Scientist: The target is a HEPN domain-containing protein from a Thermoprotei archaeon: MRRAFSPRDFLDLATQISKAVATREELYVTNIEEAWIRTGISRAYYAAFLYVRRLLGLSRYKKADVHQRVIKRLKVEGGGYKYIGHRLSMLRSMRNKADYDLPPAYVSTLRDLERAVKLSTEIMNRARRLRWPPRSTGAL

The starting design is an antibody Fv: VH: EVQLVESGGGLVQPGGSLRLSCAASGFDSDDGYAHWVRQAPGKGLEWVAYISALLGLTDYADSVKGRFTISADTSKNTAYLQMNSLRAEDTAVYYCSRIDYSSKSRYGFDYWGQGTLVTVSS VL: DIQMTQSPSSLSASVGDRVTITCRASQAINNYLAWYQQKPGKAPKLLIYAASSLQSGVPSRFSGSGSGTDFTLTISSLQPEDFATYYCQSLVKGRTFGQGTKVEIK

A model of the two together, with the target as the first chain:
């Protein structure tokens, strides 16, 4: 029986890409190594983004500003949610560079991919320890 | 200034164990890849192992797989090579080295320590 | 793993000579090939990375060429400090070094 896709599957893929690039066992990866790296960074972002978007109840929000809306919502909630929001914003910046910026101005490296995987993992682990959906945090 | 300093070499009997250390300084961050490369007396270079300290990914040469374990302590910017079940053919100068993965297409070992001698002799 | 075969194993040359060392990989490795210089009692020093790119601080008399399986290191005019052993290395699969080429004074 096959399991349904989950955002964690994208994180697992990004991790597998990191290993494949690091070991260089397969020429089909090695020949276009940066494309695999850029793909992994992008999937690491979407893993964390989709995970948190679902926990926020924003899965049906499909407007172009959804990325910013997810991050802003987290930052407004404060505490642990704000911590996740900042890290998701950092990871989004890495994804934007990997998806849009070209040599010579920008080159993605294996180090960048490993940082993206670590950030995504941290976001998802921290999210597991929080209550969802968040309630408006204030001085209560 | 970047420096890699190996330590822990010495004389050991076959079947024995030894732990090598590679302390790094002058790098921009404590995340990275550490490699061990060895050179038997009068022989060429042989890659031994690497670790990605950030993700804990490792790989080993077939000649040492199952006997050697590479690890890292990122808080100390130090990599380790635990060598067990040592054999005479493990006698070599052991170098720690790094590849600069932070810049475009840098795929050579651009940083090397001075090496530490391991002698496995009965 | 990829086998790296250097040629020649050793050579004798005079200051000012053009020196050529070749390296062949058992499988195509694109440009994931490095060249190193090693002097007795010292760690290796990176000369060339990505088959043809000169490492910072390395004299311009050193050059690398090739891609795929066949690679060449050239020293255009040998200097006294260039008497050393030279290694190629694949940076894919197992990161295998060639057996070395010793360059000796004639």
């Amino acid at each position: 029986m096959r399991r349904a896709f989950s955002p964690r599957d994208f994180l697992d893929l990004a991790t597998q890409i990191s290993k494949a690039v690091a070991t260089r066992e397969e020429l089909y990866v090695t020949n276009i190594e940066e494309a695999w790296i850029r793909t992994g960074i992008s999937r690491a972002y979407y893993a964390a983004f989709l995970y948190v978007r679902r926990l926020l109840g924003l899965s049906r929000y499909k407007k172009a500003d959804v990325h910013q809306r997810v991050i802003k919502r987290l930052k407004v909630e404060g505490g642990g949610y704000k911590y996740i929001g900042h890290r998701l914003s950092m990871l989004r910046s890495m994804r934007n560079k990997a998806d849009y910026d070209l040599p010579p101005a920008y080159v993605s490296t294996l180090r960048d991919l490993e940082r993206a995987v670590k950030l995504s993992t941290e976001i998802m682990n921290r999210a597991r320890r929080l209550r969802w959906p968040p309630r408006s945090t204030g001085a209560l | 200034e970047v420096q890699l300093v190996e330590s822990g070499g010495g004389l050991v009997q076959p079947g024995g164990s030894l732990r090598l250390s590679c302390a790094a300084s002058g790098f921009d961050s404590d995340d990275g890849y550490a490699h061990w490369v060895r050179q038997a007396p009068g022989k060429g270079l042989e890659w031994v192992a690497y670790i990605s300290a950030l993700l804990g990914l490792t790989d080993y040469a077939d000649s040492v797989k199952g006997r050697f374990t590479i690890s890292a302590d990122t808080s100390k910017n130090t990599a380790y090579l635990q060598m067990n079940s040592l054999r005479a053919e493990d006698t070599a100068v052991y170098y720690c080295s790094r590849i600069d993965y932070s810049s475009k297409s840098r795929y050579g070992f651009d940083y090397w320590g001075q090496g530490t001698l391991v002698t496995v002799s009965s | 793993d990829i086998q790296m075969t250097q040629s020649p194993s050793s050579l004798s040359a005079s200051v000012g000579d053009r020196v050529t060392i070749t390296c062949r990989a058992s499988q195509a490795i694109n440009n994931y090939l490095a060249w190193y210089q090693q002097k007795p009692g010292k760690a290796p020093k990176l000369l060339i990375y990505a088959a043809s790119s000169l490492q910072s601080g390395v004299p311009s008399r050193f050059s690398g060429s090739g891609s795929g399986t066949d690679f060449t290191l050239t020293i255009s005019s040998l200097q006294p400090e260039d008497f050393a052993t030279y290694y190629c290395q694949s940076l894919v699969k197992g990161r295998t070094f060639g057996q070395g080429t010793k360059v000796e004074i004639k």

How does it sit?

Colleague: All structures and outcomes here come from computation, with nothing measured experimentally. HC and LC mark the antibody's heavy and light chains, each numbered sequentially.

The site is mostly helical. HC L54 and L55 lie against the target's E114 to K118 stretch, HC Y33 and S52 hydrogen-bond to target E114, and HC D31 forms salt bridges with target R111 and R115. LC Y32, V92 and K93 meet the target loop carrying R24.

Scientist: What does HC R to F at position 106 do?

Colleague: The arginine has no lasting target contact, and replacing it improves the modelled interface. Phenylalanine rests against target R24 and E33, probably offering a packing surface while removing a positive charge near R24. This becomes the best design so far.

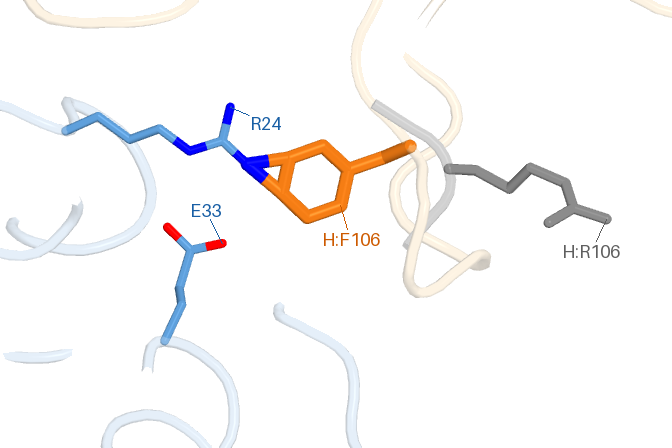
HC R to F at position 106 beside target R24 and E33, with the old side chain gray, the new orange and the target blue. Dashes in these pictures mark polar contacts in a single prediction; the text goes by what most predictions agree on, which may be fewer bonds.

Scientist: What about HC L to G at positions 54 and 57, with Y to F at HC position 101 and LC position 32?

Colleague: The leucines cover target E114, R115, K118 and K19, and HC Y101 touches target L110. LC Y32 meets target R24 and Y28 and hydrogen-bonds to E33. The modelled interface deteriorates sharply, leaving no reliable placement. Lost leucine packing and a lost hydroxyl bond could both contribute.

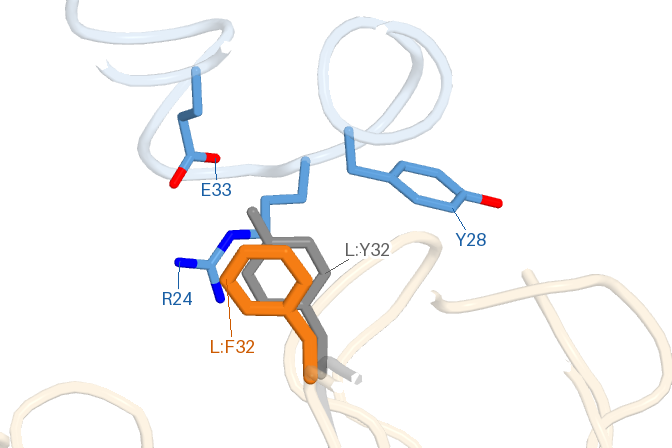
LC Y to F at position 32, with target R24, Y28 and E33.

Scientist: And HC L to I at position 54 and K to E at 104, plus LC V to R at 92 and R to Y at 95?

Colleague: HC L54 touches target E114, R115 and K118, and HC K104 touches target V107. LC V92 meets target R24 and Y28, while LC R95 bonds to target A22's backbone. Here the modelled interface deteriorates greatly, and the pose is uncertain. An arginine near target R24 may be repelled, though no replacement is isolated.

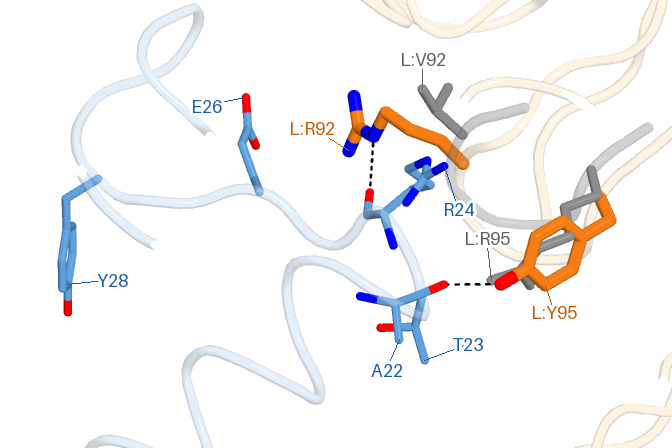
LC V to R at position 92 and R to Y at 95, with target A22, R24 and Y28.

Scientist: What if HC L to I at position 54 comes alone?

Colleague: Without that leucine against target E114, R115 and K118, the modelled interface deteriorates. Isoleucine keeps only K118, and HC Y33 and Y50 lose packing on target A22 and T23. Branching nearer the backbone seems to fit poorly in these surroundings.

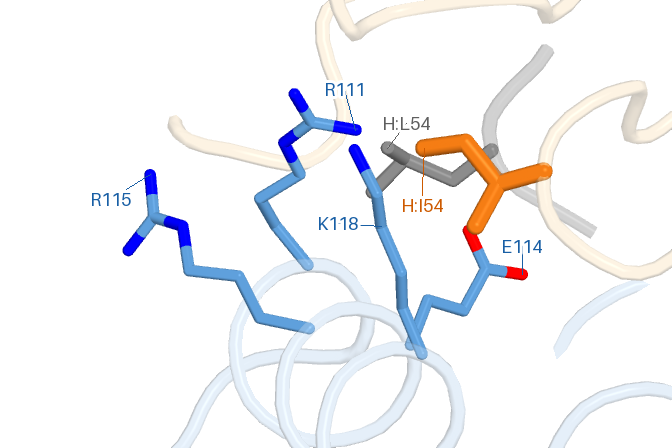
HC L to I at position 54, with target E114, R115 and K118.

Scientist: How about HC G to R at position 32, S to G at 52 and L to E at 55, with LC Y to R at 32?

Colleague: HC G32 grazes target E114, HC S52 hydrogen-bonds to it, and HC L55 covers target E114, V117 and K118. LC Y32 engages target R24, Y28 and E33. The modelled interface deteriorates severely, with no dependable pose. Like charges placed near target E114 and R24 are plausible causes.

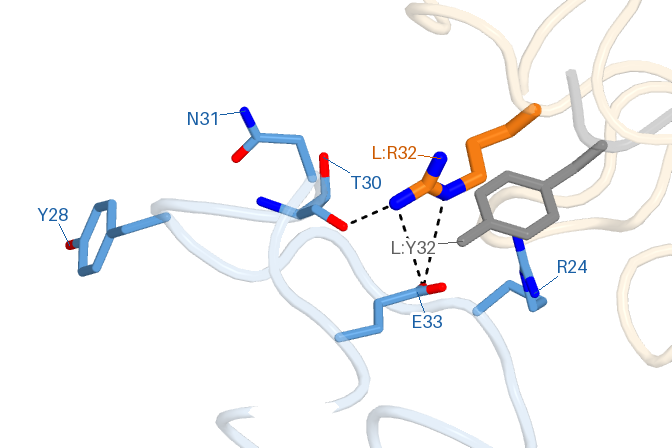
LC Y to R at position 32, with target R24, Y28 and E33.

Scientist: What follows from HC Y to L at position 33, L to I at 54 and I to T at 99, with LC Y to W at 32?

Colleague: HC Y33 touches target A22 and L110 and bonds to E114, while HC I99 has no steady contact. HC L54 lies on target E114, R115 and K118, and LC Y32 on target R24, Y28 and E33. The modelled interface improves, so all four are carried forward.

HC L33 only brushes the target, and HC Y101 now hydrogen-bonds to target E114. HC I54 reaches target R111 as well as leucine's partners, LC W32 lies against target R24 and T30, and HC T99 stays out of contact. Since isoleucine alone is unfavorable, its fit apparently depends on the accompanying replacements.

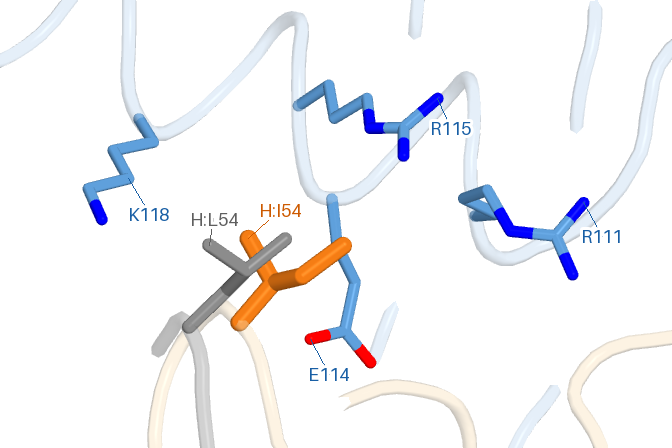
HC L to I at position 54, with target R111, E114, R115 and K118.

Scientist: And HC T to E at position 58 with LC I to W at 29?

Colleague: The old residues just graze target K19 and L27, respectively. The modelled interface deteriorates steeply, and the antibody cannot be placed reliably. Such light contacts do not explain this, though tryptophan might crowd its own loop.

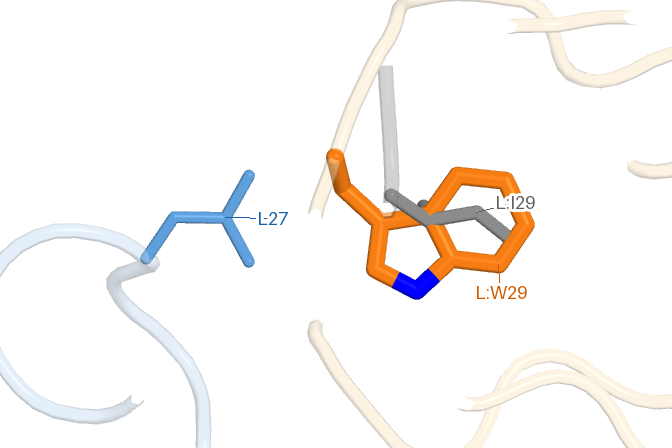
LC I to W at position 29, with target L27.

Scientist: What about HC L to E at position 55 and L to I at 57?

Colleague: HC L55 covers target E114, V117 and K118, with a backbone hydrogen bond to E114. HC L57 rests on target S18 and K19. The modelled interface deteriorates badly, and no trustworthy pose emerges. Glutamate probably suits neither acidic E114 nor nonpolar V117 on the target, but the other replacement may matter too.

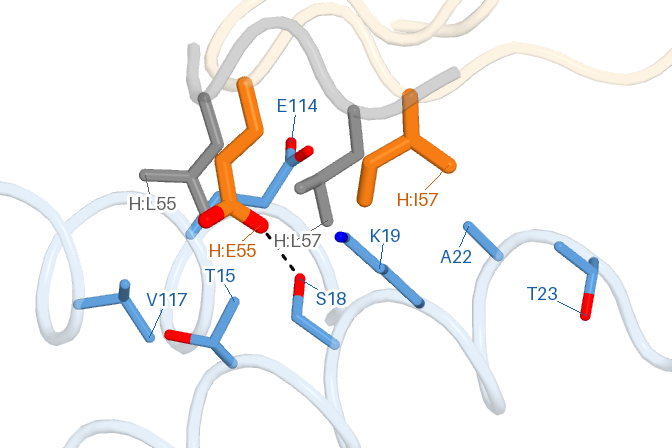
HC L to E at position 55 and L to I at 57, with target S18, K19, E114 and V117.

Scientist: And HC L to I at position 55 by itself?

Colleague: The leucine has those same contacts, and the modelled interface deteriorates when it goes. Isoleucine keeps the packing partners but loses the backbone bond to target E114, while HC D59 comes near the like-charged target E25. Shape seems to matter here beyond hydrophobicity.

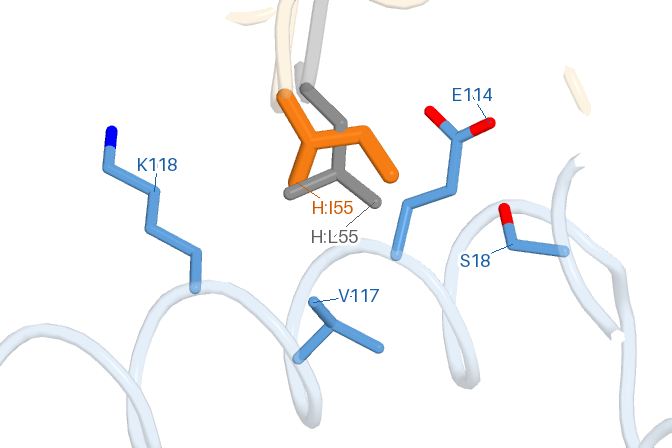
HC L to I at position 55, with target E114, V117 and K118.

Scientist: How does HC Y to W at position 101 fare with LC R to I at 95?

Colleague: HC Y101 lies against target L110, R111 and E114, hydrogen-bonding to the last. LC R95 bonds to the backbone of target A22 and T23. The modelled interface deteriorates greatly, leaving the pose unresolved. Removing polar anchors from both patches may be why.

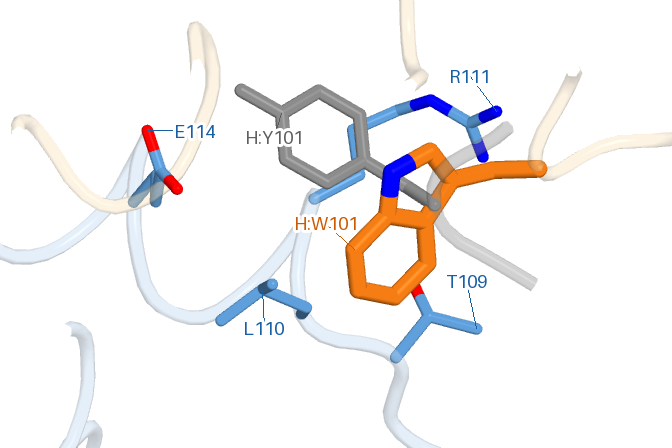
HC Y to W at position 101, with target L110, R111 and E114.

Scientist: Suppose HC takes D to G at position 31, I to P at 54, Y to G at 101 and S to N at 105?

Colleague: HC D31 forms a salt bridge with target R111, HC I54 and Y101 pack around target E114, and HC S105 skims target R24. The modelled interface deteriorates drastically, without a credible placement. The glycines remove contacting side chains and proline may distort its loop, but their shares are unknown.

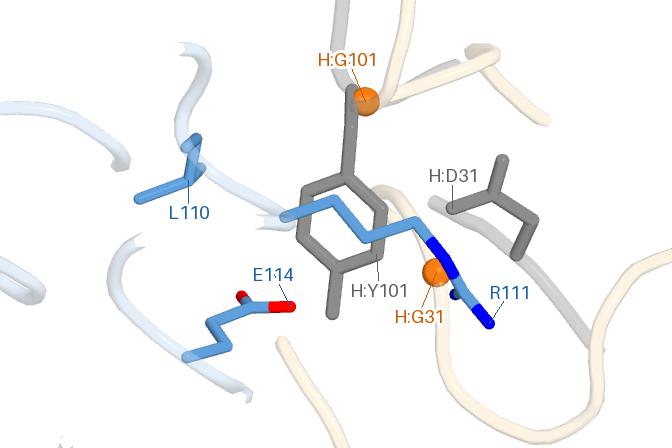
HC Y to G at position 101 and D to G at 31, with target L110, R111 and E114.

Scientist: And HC D to L at position 31 with S to P at 52?

Colleague: These supply the salt bridge to target R111 and a hydrogen bond to target E114. The modelled interface deteriorates sharply. Leucine finds no stable contact, proline merely brushes target A22 and E114, and HC Y101 loses its packing on E114. HC D30 picks up target R111, apparently without making up for the losses.

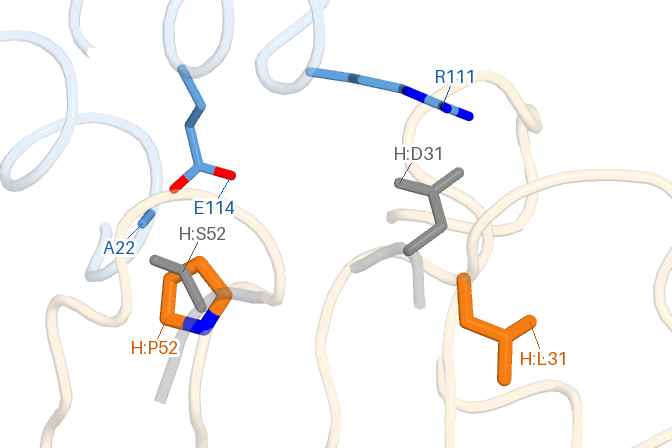
HC S to P at position 52 and D to L at 31, with target A22, R111 and E114.

Scientist: What does HC D to K at position 59 do?

Colleague: The aspartate rests against target T23. With lysine, the modelled interface deteriorates. A salt bridge to target E25 forms, but HC S52 loses its bond to target E114, and HC Y50 and I54 lose packing on target A22 and R111. The new charge pair seems to cost more elsewhere than it gains.

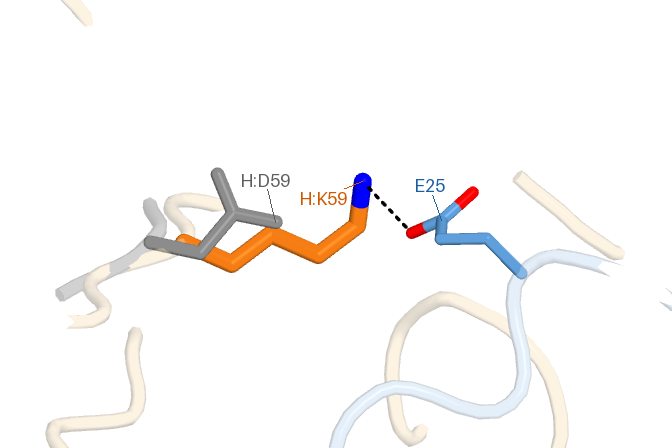
HC D to K at position 59, with target E25.

Scientist: How about HC L to T at position 33 and I to V at 54, with LC I to Y at 29 and R to H at 95?

Colleague: HC L33 grazes target A22 and L110, and LC I29 grazes target L27. HC I54 spans target R111 to K118, and LC R95 bonds to the target backbone. The modelled interface deteriorates severely, and no clear pose remains. The shorter valine and histidine may fail to reach the former partners.

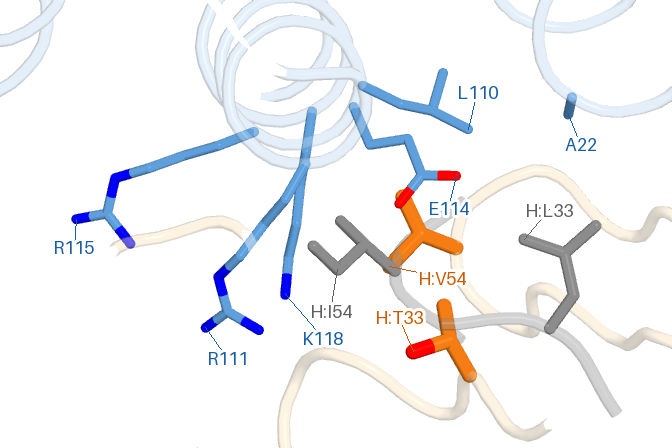
HC I to V at position 54 and L to T at 33, with target A22, L110, E114 and K118.

Scientist: And HC D to V at position 100 with LC L to E at 91?

Colleague: HC D100 has no persistent contact, and LC L91 only skims target R24. The modelled interface improves, making this variant the best design so far. Neither new residue adds direct contact, but HC D30 pairs with target R111, and HC D59 and F106 gain packing on target K19 and L110. Some LC contacts with target T23 and L27 disappear. The benefit may come from loop adjustments or from negative charge near target R24.

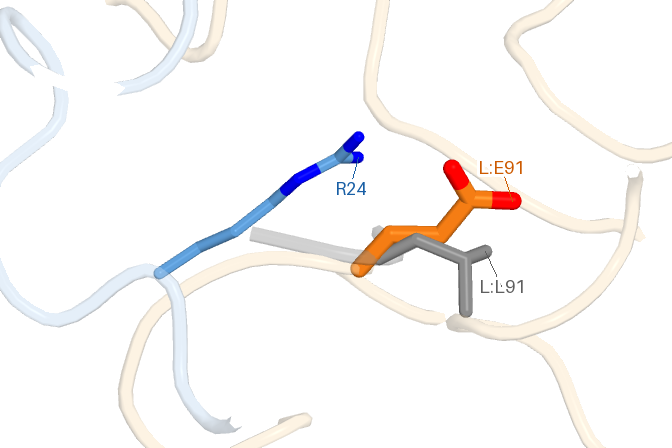
LC L to E at position 91, with target R24.

Scientist: What about HC L to Y at position 55?

Colleague: The leucine still covers target E114, V117 and K118 and bonds to E114 through its backbone. This replacement alone makes the modelled interface deteriorate greatly, with no reliable pose. The ring is probably too bulky for a spot that fits leucine closely.

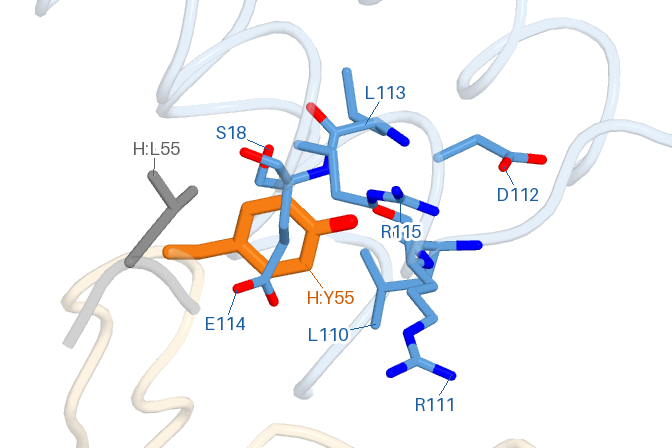
HC L to Y at position 55, with target S18, E114 and R115.

Scientist: And HC L to T at position 57 with LC G to Y at 94?

Colleague: HC L57 touches target T15, S18 and K19, while LC G94 has no regular partner. The modelled interface improves, and both replacements stay. Threonine keeps target K19, and tyrosine lightly meets target T23 and E25. Several contacts vanish, including HC L55's backbone bond, so the contacts do not readily explain the gain.

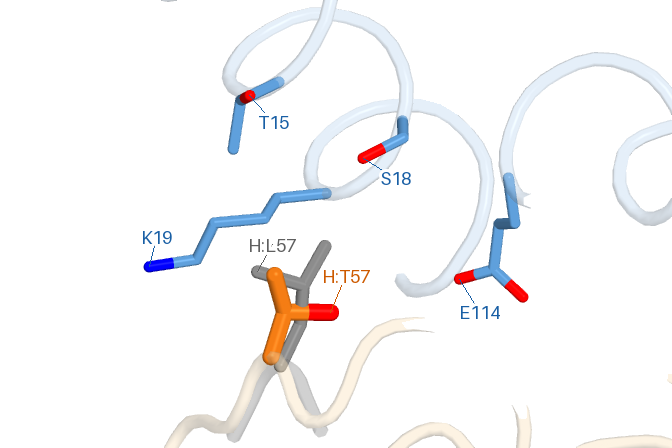
HC L to T at position 57, with target T15, S18 and K19.

Scientist: Which design is best overall?

Colleague: That variant, whose modelled interface is confident and greatly improved over the start. It carries HC L33, I54, T57, T99, V100 and F106, with LC W32, E91 and Y94: VH: EVQLVESGGGLVQPGGSLRLSCAASGFDSDDGLAHWVRQAPGKGLEWVAYISAILGTTDYADSVKGRFTISADTSKNTAYLQMNSLRAEDTAVYYCSRTVYSSKSFYGFDYWGQGTLVTVSS VL: DIQMTQSPSSLSASVGDRVTITCRASQAINNWLAWYQQKPGKAPKLLIYAASSLQSGVPSRFSGSGSGTDFTLTISSLQPEDFATYYCQSEVKYRTFGQGTKVEIK

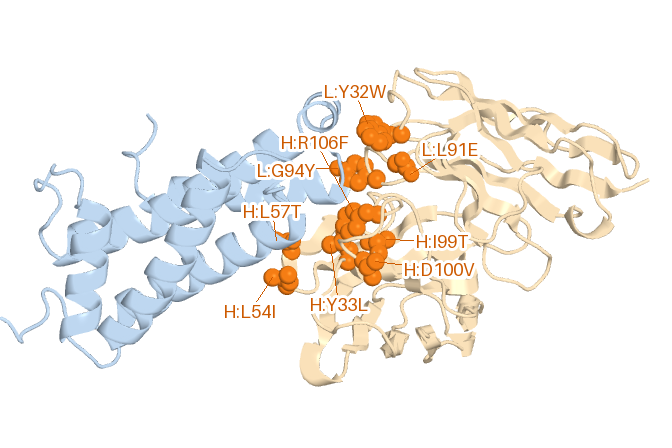
The final complex, with the target pale blue, the binder pale orange and side chains that differ from the start as orange spheres.

Scientist: What does this target want from a binder?

Colleague: The predictions favor aliphatic side chains against the target's E114 to K118 stretch: leucine at HC 55, and leucine or isoleucine at HC 54, depending on the surrounding residues. They also favor hydroxyl donors for target E114, supplied by HC S52 and Y101, and an acidic residue near target R111 and R115, here HC D30. Phenylalanine is preferred over arginine at HC 106, where it ends up against target L110.

Around target R24, the favored design packs aromatic HC Y107 and LC W32 and the small nonpolar LC V92, while the backbone of LC K93 and the side chain of LC R95 hydrogen-bond to the target backbone.

The predictions argue against isoleucine or tyrosine at HC 55, and against lysine at HC 59 despite its salt bridge. Less certainly, because those replacements come in groups, they disfavor stripping away the polar anchors or placing like charges beside target E114 and R24.